Designing a nanobody against a bacterial GRAM domain-containing protein

The site on this bacterial GRAM domain-containing protein poses a mixed chemical problem. Nonpolar side chains on a helix and a neighbouring strand lie among lysines, an arginine, a glutamate and exposed backbone groups. A binder must cover the greasy patches without burying a charge or hydrogen-bonding group that lacks a partner.

Target sequence: MAKSILYHLFGFGKIPKRYRSDIEKEGVIFQDEGLAIVLRYRNFRAPNAYYGRKISLIVGSVVLTKNRFACYRGNIIPPVFEVPVEHKAFKAFDFSIDDKARLRVVIDAPAFQEGWKGTIDCRIPSENARKFLRFLTIAKP

Starting nanobody sequence: DVQLQESGGGLVQAGGSLRLSCAASGSLSSFFLVGWWRQAPGKEREFVARINSDGVILLADSVKGRFTISIDSAENTLALQMNRLKPEDTAVYYCFALFRDEYWGQGTQVTVSS

Predicted starting complex, target first:
């Protein structure tokens, strides 16, 4: 199965209970839940997955702590993404605001995992998207 | 509410050194990031150095090998040691901290003469 990118979330898009204690201990910088997140794949290739162009809608959550940046799809494993903030993969993310005022997170698949191809474009409709963008930009020098 | 106050700026000749300090009203170890940015006249504010809550340091390429960032936990101060200063290091230097909000000091002027 393709890694952390599953199409559908069957919950209310809360941060999964299994992570909540660790996330609180890490120190939450920002979070948001119950988000209708759009995932756009382009020329995406990973082991056991190929998407020339695919769009998925999930209900999920986003969190930045002192230690991680993550996007969860309710209780469904694996998450959309989950990276340590000091890891190379976090530096490879591209952050912006789109034309619908959503937080846009673009993942260049090769920079995230060697041997993968294409991109994953996440549109995260938090009302605090601009604040989140500024914090993510500062966190990623 | 956190307040940041810079000190240690001044005029120095090229090749010289300065040490900037930033005093904070809240514990520096409680932030996600603490660091230094600078702004030269007519230019955008640019990143200089930061240290995260795990003690991991990042320096801008233009200052690597010349600048050192540190936290004095006992005095709750953030320091920037600037060595081998160049005229292009001339700027207002701002202390910066980030957790749930961003906090900036008022800035301290560093001027490096030829």
């Amino acid at each position: 199965m393709a890694k952390s990118i599953l199409y559908h979330l069957f919950g209310f898009g809360k941060i999964p209970k299994r992570y909540r204690s660790d996330i609180e201990k890490e120190g939450v910088i920002f979070q948001d839940e119950g988000l209708a997140i759009v995932l756009r794949y382009r020329n995406f290739r990973a082991p056991n997955a190929y998407y020339g162009r695919k769009i998925s809608l999930i209900v999920g959550s986003v969190v930045l702590t002192k230690n991680r940046f993550a996007c969860y799809r309710g209780n469904i494993i694996p998450p959309v993404f989950e990276v340590p903030v000091e890891h190379k993969a976090f530096k490879a993310f591209d952050f912006s605001i789109d034309d619908k005022a959503r937080l846009r997170v673009v993942i260049d698949a090769p920079a995230f995992q060697e041997g993968w191809k294409g991109t994953i474009d996440c549109r995260i409709p938090s009302e605090n998207a601009r604040k989140f963008l500024r914090f993510l930009t500062i966190a990623k020098p | 509410d956190v307040q940041l106050q810079e000190s240690g700026g001044g005029l120095v000749q090229a090749g010289g050194s300065l040490r900037l300090s930033c005093a904070a009203s809240g514990s520096l170890s409680s932030f996600f990031l603490v660091g230094w940015w600078r702004q030269a006249p007519g230019k955008e504010r640019e990143f200089v150095a930061r240290i995260n809550s795990d003690g991991v340091i990042l320096l801008a390429d233009s200052v690597k090998g010349r600048f050192t960032i540190s936290i004095d936990s006992a005095e709750n101060t953030l320091a920037l040691q600037m060595n081998r200063l160049k005229p292009e290091d001339t700027a207002v230097y701002y202390c910066f901290a980030l957790f749930r909000d961003e906090y900036w000091g008022q800035g301290t002027q560093v001027t490096v003469s030829s």

Residues are numbered sequentially along each chain, not by an antibody scheme. In the starting model, the nanobody's CDR1 meets target I29, K66, I138 and A139. CDR2 reaches target E86, A139 and P141, while CDR3 spans the target's G27 to I29 segment and its helix from K131 to I138.

All structures and outcomes here come from computational prediction and assessment of the interface, not from measurement. Each round makes changes in the working design, the best binder so far, and is compared with it.

Round 1. Introduced together, F31A, R50T, L58F and F99Y give a predicted affinity that is severely compromised, and they are discarded. In the working design, F99 of CDR3 lies against target G27, V28, I29 and K66, while R50 of CDR2 hydrogen-bonds to the backbone of target A139. L58 rests on target P141, and F31 only grazes target K66. Threonine probably cannot match arginine's reach, and tyrosine adds a hydroxyl needing a partner. The variant has no reliable pose, however, so its contacts are unknown.

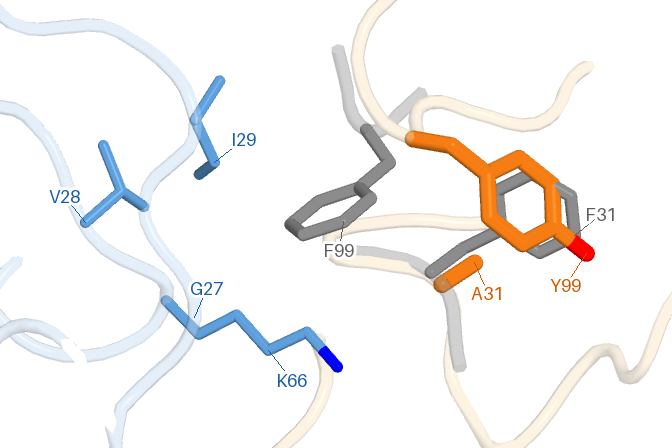
F99Y and F31A are laid onto the earlier pose near target G27, V28, I29 and K66, with old side chains gray, new ones orange and target residues blue. Each close-up shows one of several predicted models, with close polar atoms joined by dashes; a bond that most other predictions lack is treated as absent in the text.

Round 2. The L33F, I57T, F99G and D101F variant is predicted to bind the target less well, and it is set aside. Glycine removes the ring at 99, phenylalanine at 101 cannot keep the salt bridge to target K131, and position 33 grows bulkier where it meets target I138. I57 has no consistent target contact to lose. Without a trustworthy pose, blame cannot be divided among the changes.

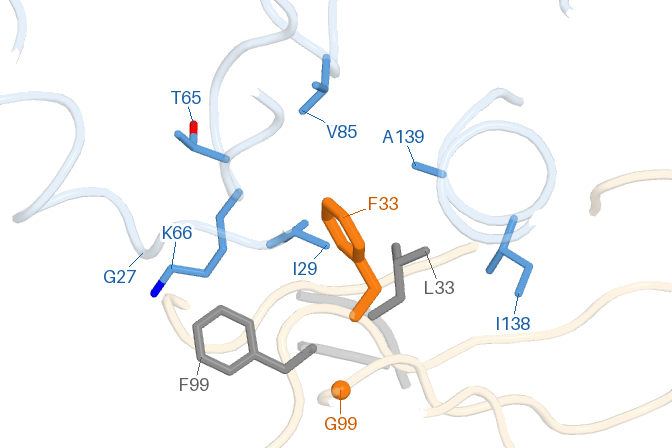
L33F and F99G are shown with target G27, I29, T65, K66, V85, I138 and A139.

Round 3. With S53G, L58P, F99R and R100E, the predicted interaction is badly undermined, and none is kept. The variant cannot be placed reliably. Arginine at 99 would bring positive charge to a largely nonpolar patch beside target K66. R100E reverses the charge of a residue that hydrogen-bonds to the backbone of target V28, and glutamate's side chain cannot donate such a bond. In CDR2, proline constrains the backbone near target P141, while S53 has little contact to give up.

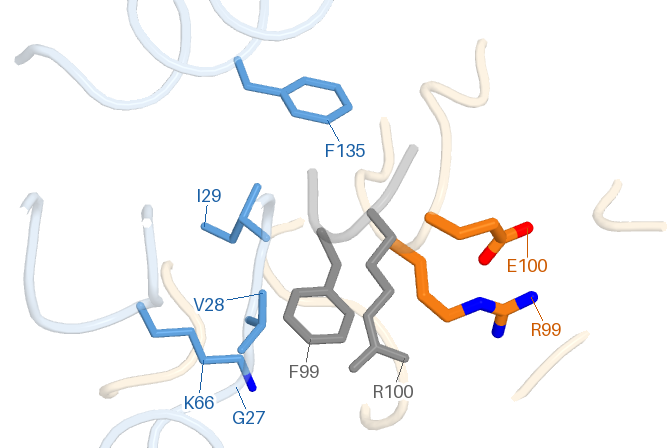
F99R and R100E appear with target G27, V28, I29, K66 and F135.

Round 4. Compared with the working design, the combination of R50F, F99D, R100N and D101F is predicted to be far worse and is dropped. Phenylalanine side chains can supply neither the hydrogen bond from 50 to target A139 nor the salt bridge from 101 to target K131. Aspartate at 99 would be costly to bury against target I29, and asparagine shortens the reach toward target V28. These are inferences, since no dependable pose emerges.

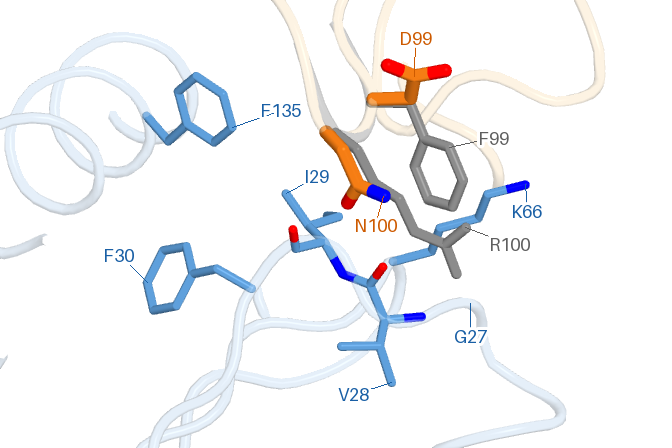
R100N and F99D are overlaid on the earlier pose beside target G27 to F30, K66 and F135.

Round 5. The computed outcome of R50T and V56K for engagement of the target is a large loss, so the starting sequence stays. V56 sits against target E86, where a lysine might seem a natural partner. Yet opposite charges help most when geometry lets them pair, and R50T simultaneously removes the long donor that reaches the backbone of target A139. No credible pose shows which change matters more.

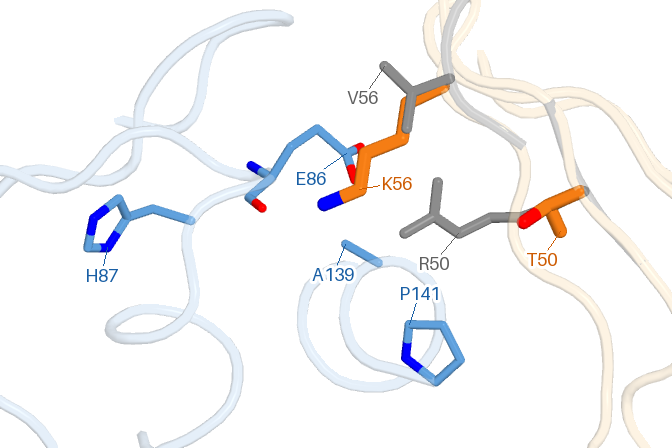
R50T and V56K are superimposed on the earlier pose with target E86, H87, A139 and P141.

Round 6. Once S53I and F99L are made, binding is expected to fall far below that of the working design, and both are rejected. The pose is again uncertain. Leucine keeps position 99 nonpolar but lacks the flat ring that spans target G27 to I29, which suggests that shape matters here. Alternatively, isoleucine may crowd a spot where S53 just brushes target K66.

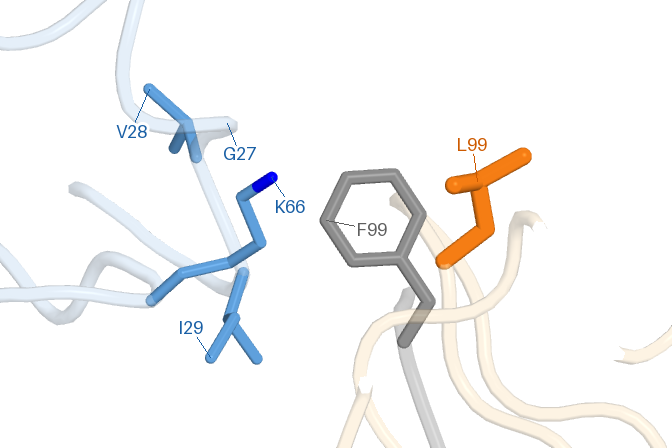
F99L is shown against target G27, V28, I29 and K66.

Round 7. Introduced into the binder, R50K, N52Y, V56N and L98M give a predicted affinity that is improved, and this becomes the working design. K50 hydrogen-bonds to the backbone of target I138 and K140 instead of A139. Y52 gives up asparagine's bond to target E86, but packs against target A139 and bonds to its backbone. N56 only grazes target E86, M98 retains leucine's contacts with target F135 and I138, and binder W37 now reaches I138. Fuller pairing with the target's exposed backbone plausibly explains the gain, although no change is isolated.

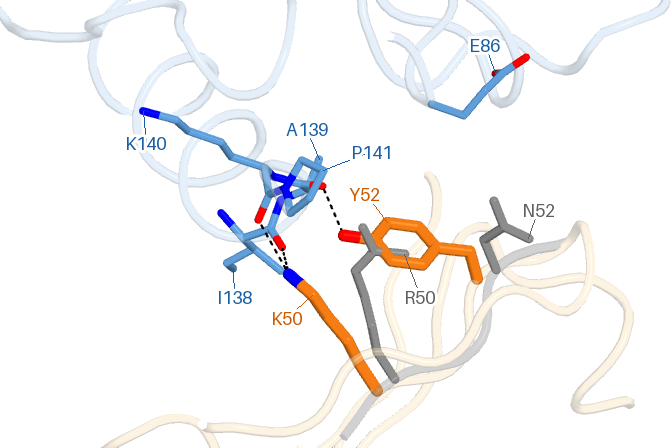
R50K and N52Y are shown with target E86 and I138 to P141.

Round 8. The S30Q, D54S, I57T and F96H variant is predicted to bind the target better, and all four changes carry forward. D54 places a negative charge near target E86, whereas S54 hydrogen-bonds to it. Exchanging repulsion for a bond is the likeliest explanation. Q30 keeps the backbone-mediated bond to target K66, H96 still lies against target I138, and T57 makes no lasting contact. Elsewhere, binder L33, Y52 and R100 gain packing against target A139, E86 and I29, respectively.

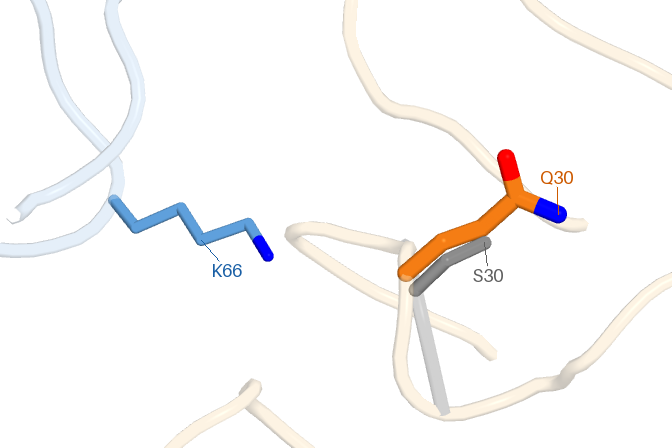
S30Q is shown beside target K66.

Round 9. With Y52Q and L58P, the modelled interaction is undermined, and neither is retained. Glutamine preserves the bond to the backbone of target A139 but loses the ring's packing against A139 and E86. Proline loses leucine's contact with target P141, and binder L33 leaves target A139. New packing of S54 on target E86 and a backbone bond from R100 to target K131 do not compensate. Keeping a hydrogen bond appears insufficient when the surrounding packing goes.

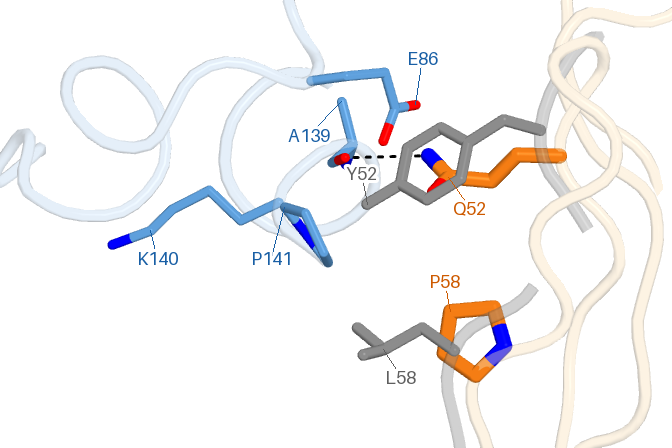
Y52Q and L58P appear with target E86, A139, K140 and P141.

Round 10. Against the working design, F32R, K50T, S54F and N56S together are predicted to be much worse and are discarded. F32 of CDR1 nestles among target I29, K66, V85 and A139, an unpromising place for a positive charge. The other changes shorten the donor at 50 and alter both S54 and N56, each of which hydrogen-bonds to target E86 in the working design. With no secure pose, these remain candidate causes.

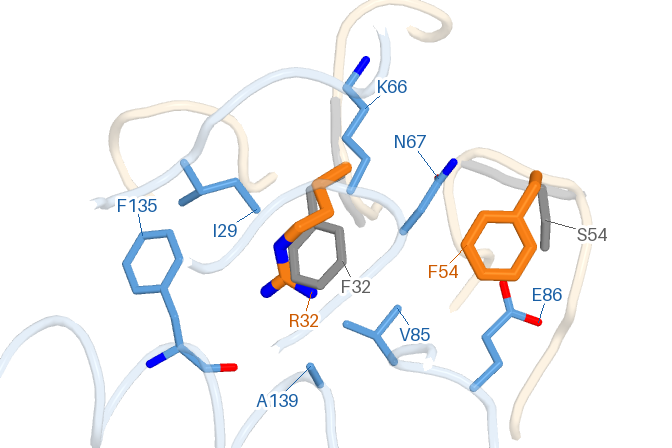
F32R and S54F are laid onto the earlier pose among target I29, K66, N67, V85, E86, F135 and A139.

Round 11. The predicted outcome of Q30S, Y52S, S54N and N56G is a loss, leaving the working design unchanged. S30 keeps the backbone bond to target K66, but CDR2 lets go of much of its hold. S52 and G56 make no stable contact, and N54 merely grazes target E86. Binder L33, H96 and R100 also lose packing, though R100 gains a backbone bond to target K131. Releasing target E86 and A139 is the likely cost.

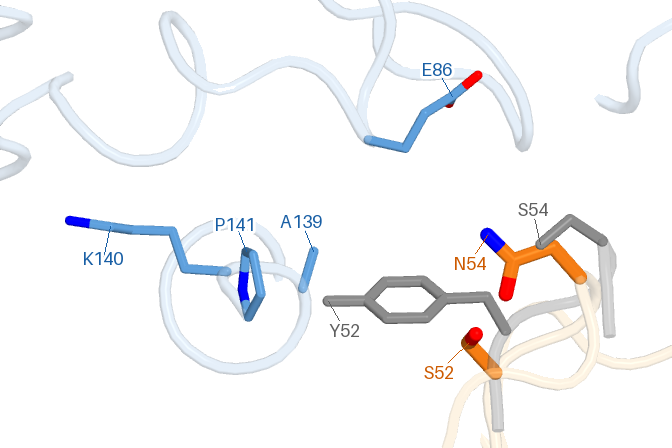
Y52S and S54N are shown with target E86, A139, K140 and P141.

Round 12. Once H96Y, M98S, F99Y and R100F enter CDR3, binding is expected to decrease sharply, and the set is rejected. Serine is probably too small and polar to replace methionine on target F135 and I138. Tyrosine enlarges both the residue at 96, beside target I138, and the ring at 99, while phenylalanine removes the side-chain donor near target V28. The model offers no convincing pose to test these explanations.

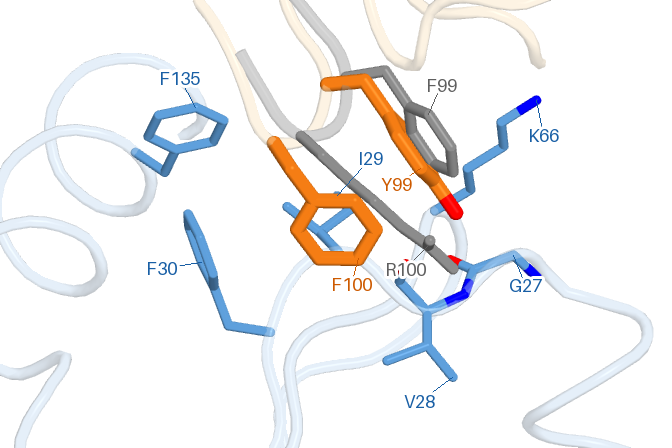
R100F and F99Y are overlaid on the earlier pose near target G27 to F30, K66 and F135.

Round 13. Introduced together, S29R and R100S give an improved predicted affinity and are adopted. Position 29 only skims target K66, before and after. S100 surrenders arginine's bond to target V28 and its packing on target I29, but forms a backbone hydrogen bond to target K131. Binder L33 loses contact with target A139. The contacts do not readily explain the gain, since the K131 bond also appears in the less favored variants of rounds 9 and 11.

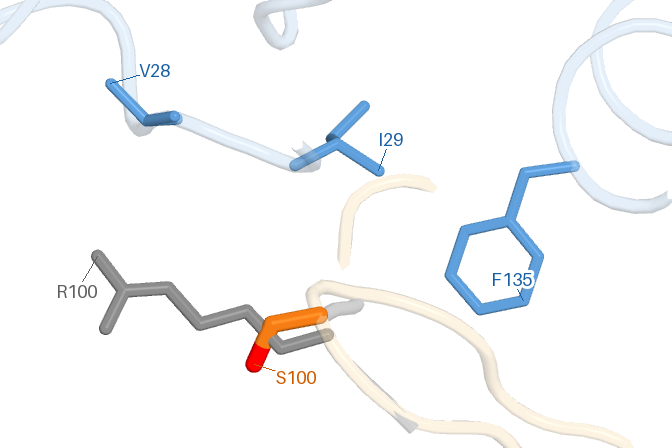
R100S is shown with target V28, I29 and F135.

Round 14. The F31Y, K50Y, S54G and F99L variant is expected to bind far less well and is not kept. It has no reliable pose. Tyrosine may be unable to reproduce lysine's bonds to the backbone of target I138 and K140, and glycine lacks the hydroxyl that serves target E86. F31 is peripheral. F99L again accompanies a large predicted loss, this time without S53I, which strengthens the case for the ring without proving it.

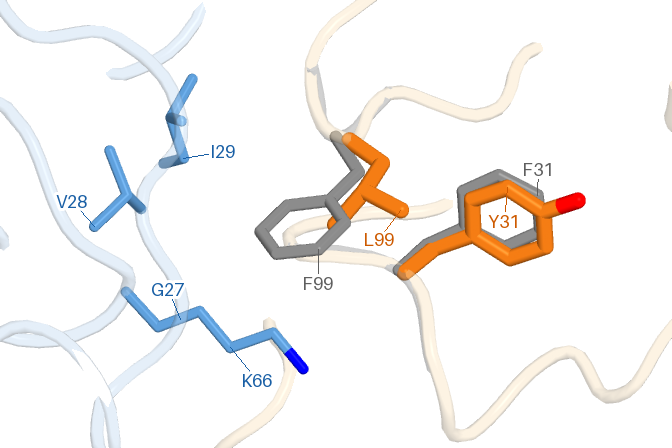
F99L and F31Y are superimposed on the earlier pose beside target G27, V28, I29 and K66.

Round 15. With S53T, S54G, N56F and H96P, the computed interaction is greatly undermined, and the changes are dropped. Positions 54 and 56 both lose the polar side chains that bond to target E86. Threonine adds a branch where S53 now touches target K66, and proline may distort the base of CDR3 near target I138. Stranding the glutamate is a plausible cause, but the pose is too uncertain to confirm it.

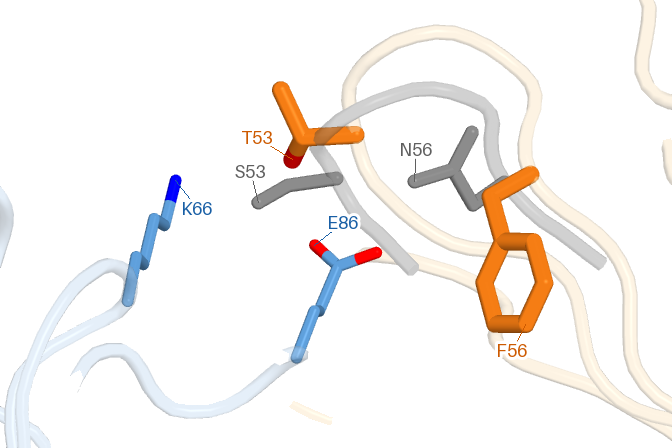
S53T and N56F are laid onto the earlier pose with target K66 and E86.

Round 16. Relative to the working design, R29S, F32Y, S100L and D101Y are together predicted to be far worse and are discarded. R29 and D101 now make only marginal contacts, and S100 bonds to target K131 through backbone. F32Y pushes a hydroxyl toward the largely nonpolar surface of target I29, V85 and A139. That may be costly, as may extra bulk in CDR3, but no dependable pose distinguishes them.

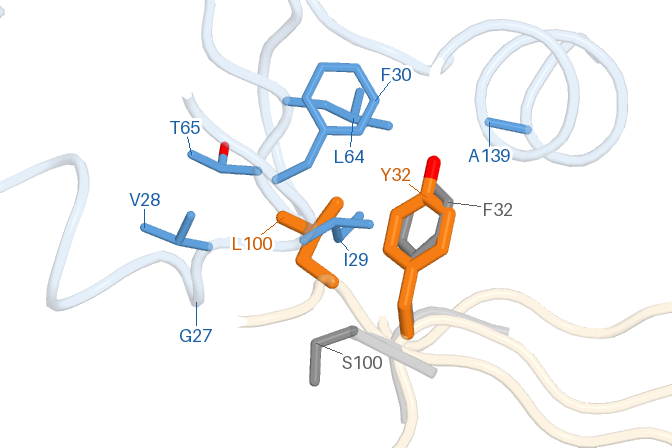
F32Y and S100L are overlaid on the earlier pose with target G27 to F30, L64, T65 and A139.

The best design overall combines the changes of rounds 7, 8 and 13. It is predicted to bind far better than the start, with moderate confidence in the modelled interface.

Final sequence: DVQLQESGGGLVQAGGSLRLSCAASGSLRQFFLVGWWRQAPGKEREFVAKIYSSGNTLLADSVKGRFTISIDSAENTLALQMNRLKPEDTAVYYCHAMFSDEYWGQGTQVTVSS

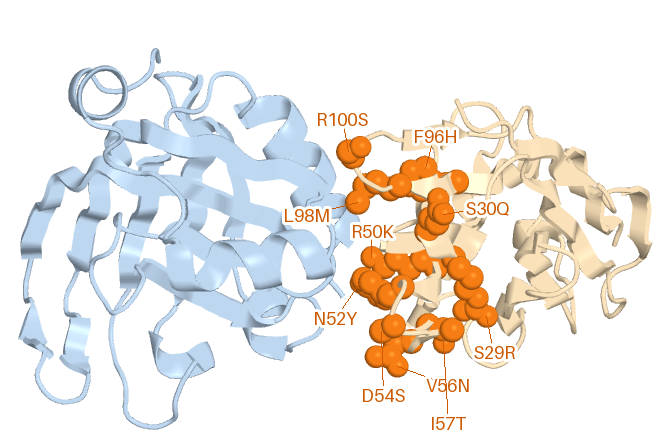
The final complex has the target in pale blue, the binder in pale orange and side chains that differ from the start as orange spheres.

Because changes always come in groups, the preferences at single positions are inferences. The predictions favor phenylalanine at binder positions 32 and 99, covering target I29 and K66 and their neighbours. They favor nonpolar L33 and M98, together with H96, around target I138, and L58 on target P141. Binder E102 keeps its salt bridge to target R134 in the final model, although it is never varied. Positions 30 and 100 bond through backbone, and a small serine suffices at 100.

In CDR2, the predictions favor a long, positively charged donor at 50 and a tyrosine at 52 to engage the target's backbone from I138 to K140, with small neutral donors at 54 and 56 for target E86. They argue against an acid beside that glutamate, threonine or an aromatic ring at 50, trimming Y52, proline at 58, and replacing either phenylalanine at 32 or 99, even with tyrosine.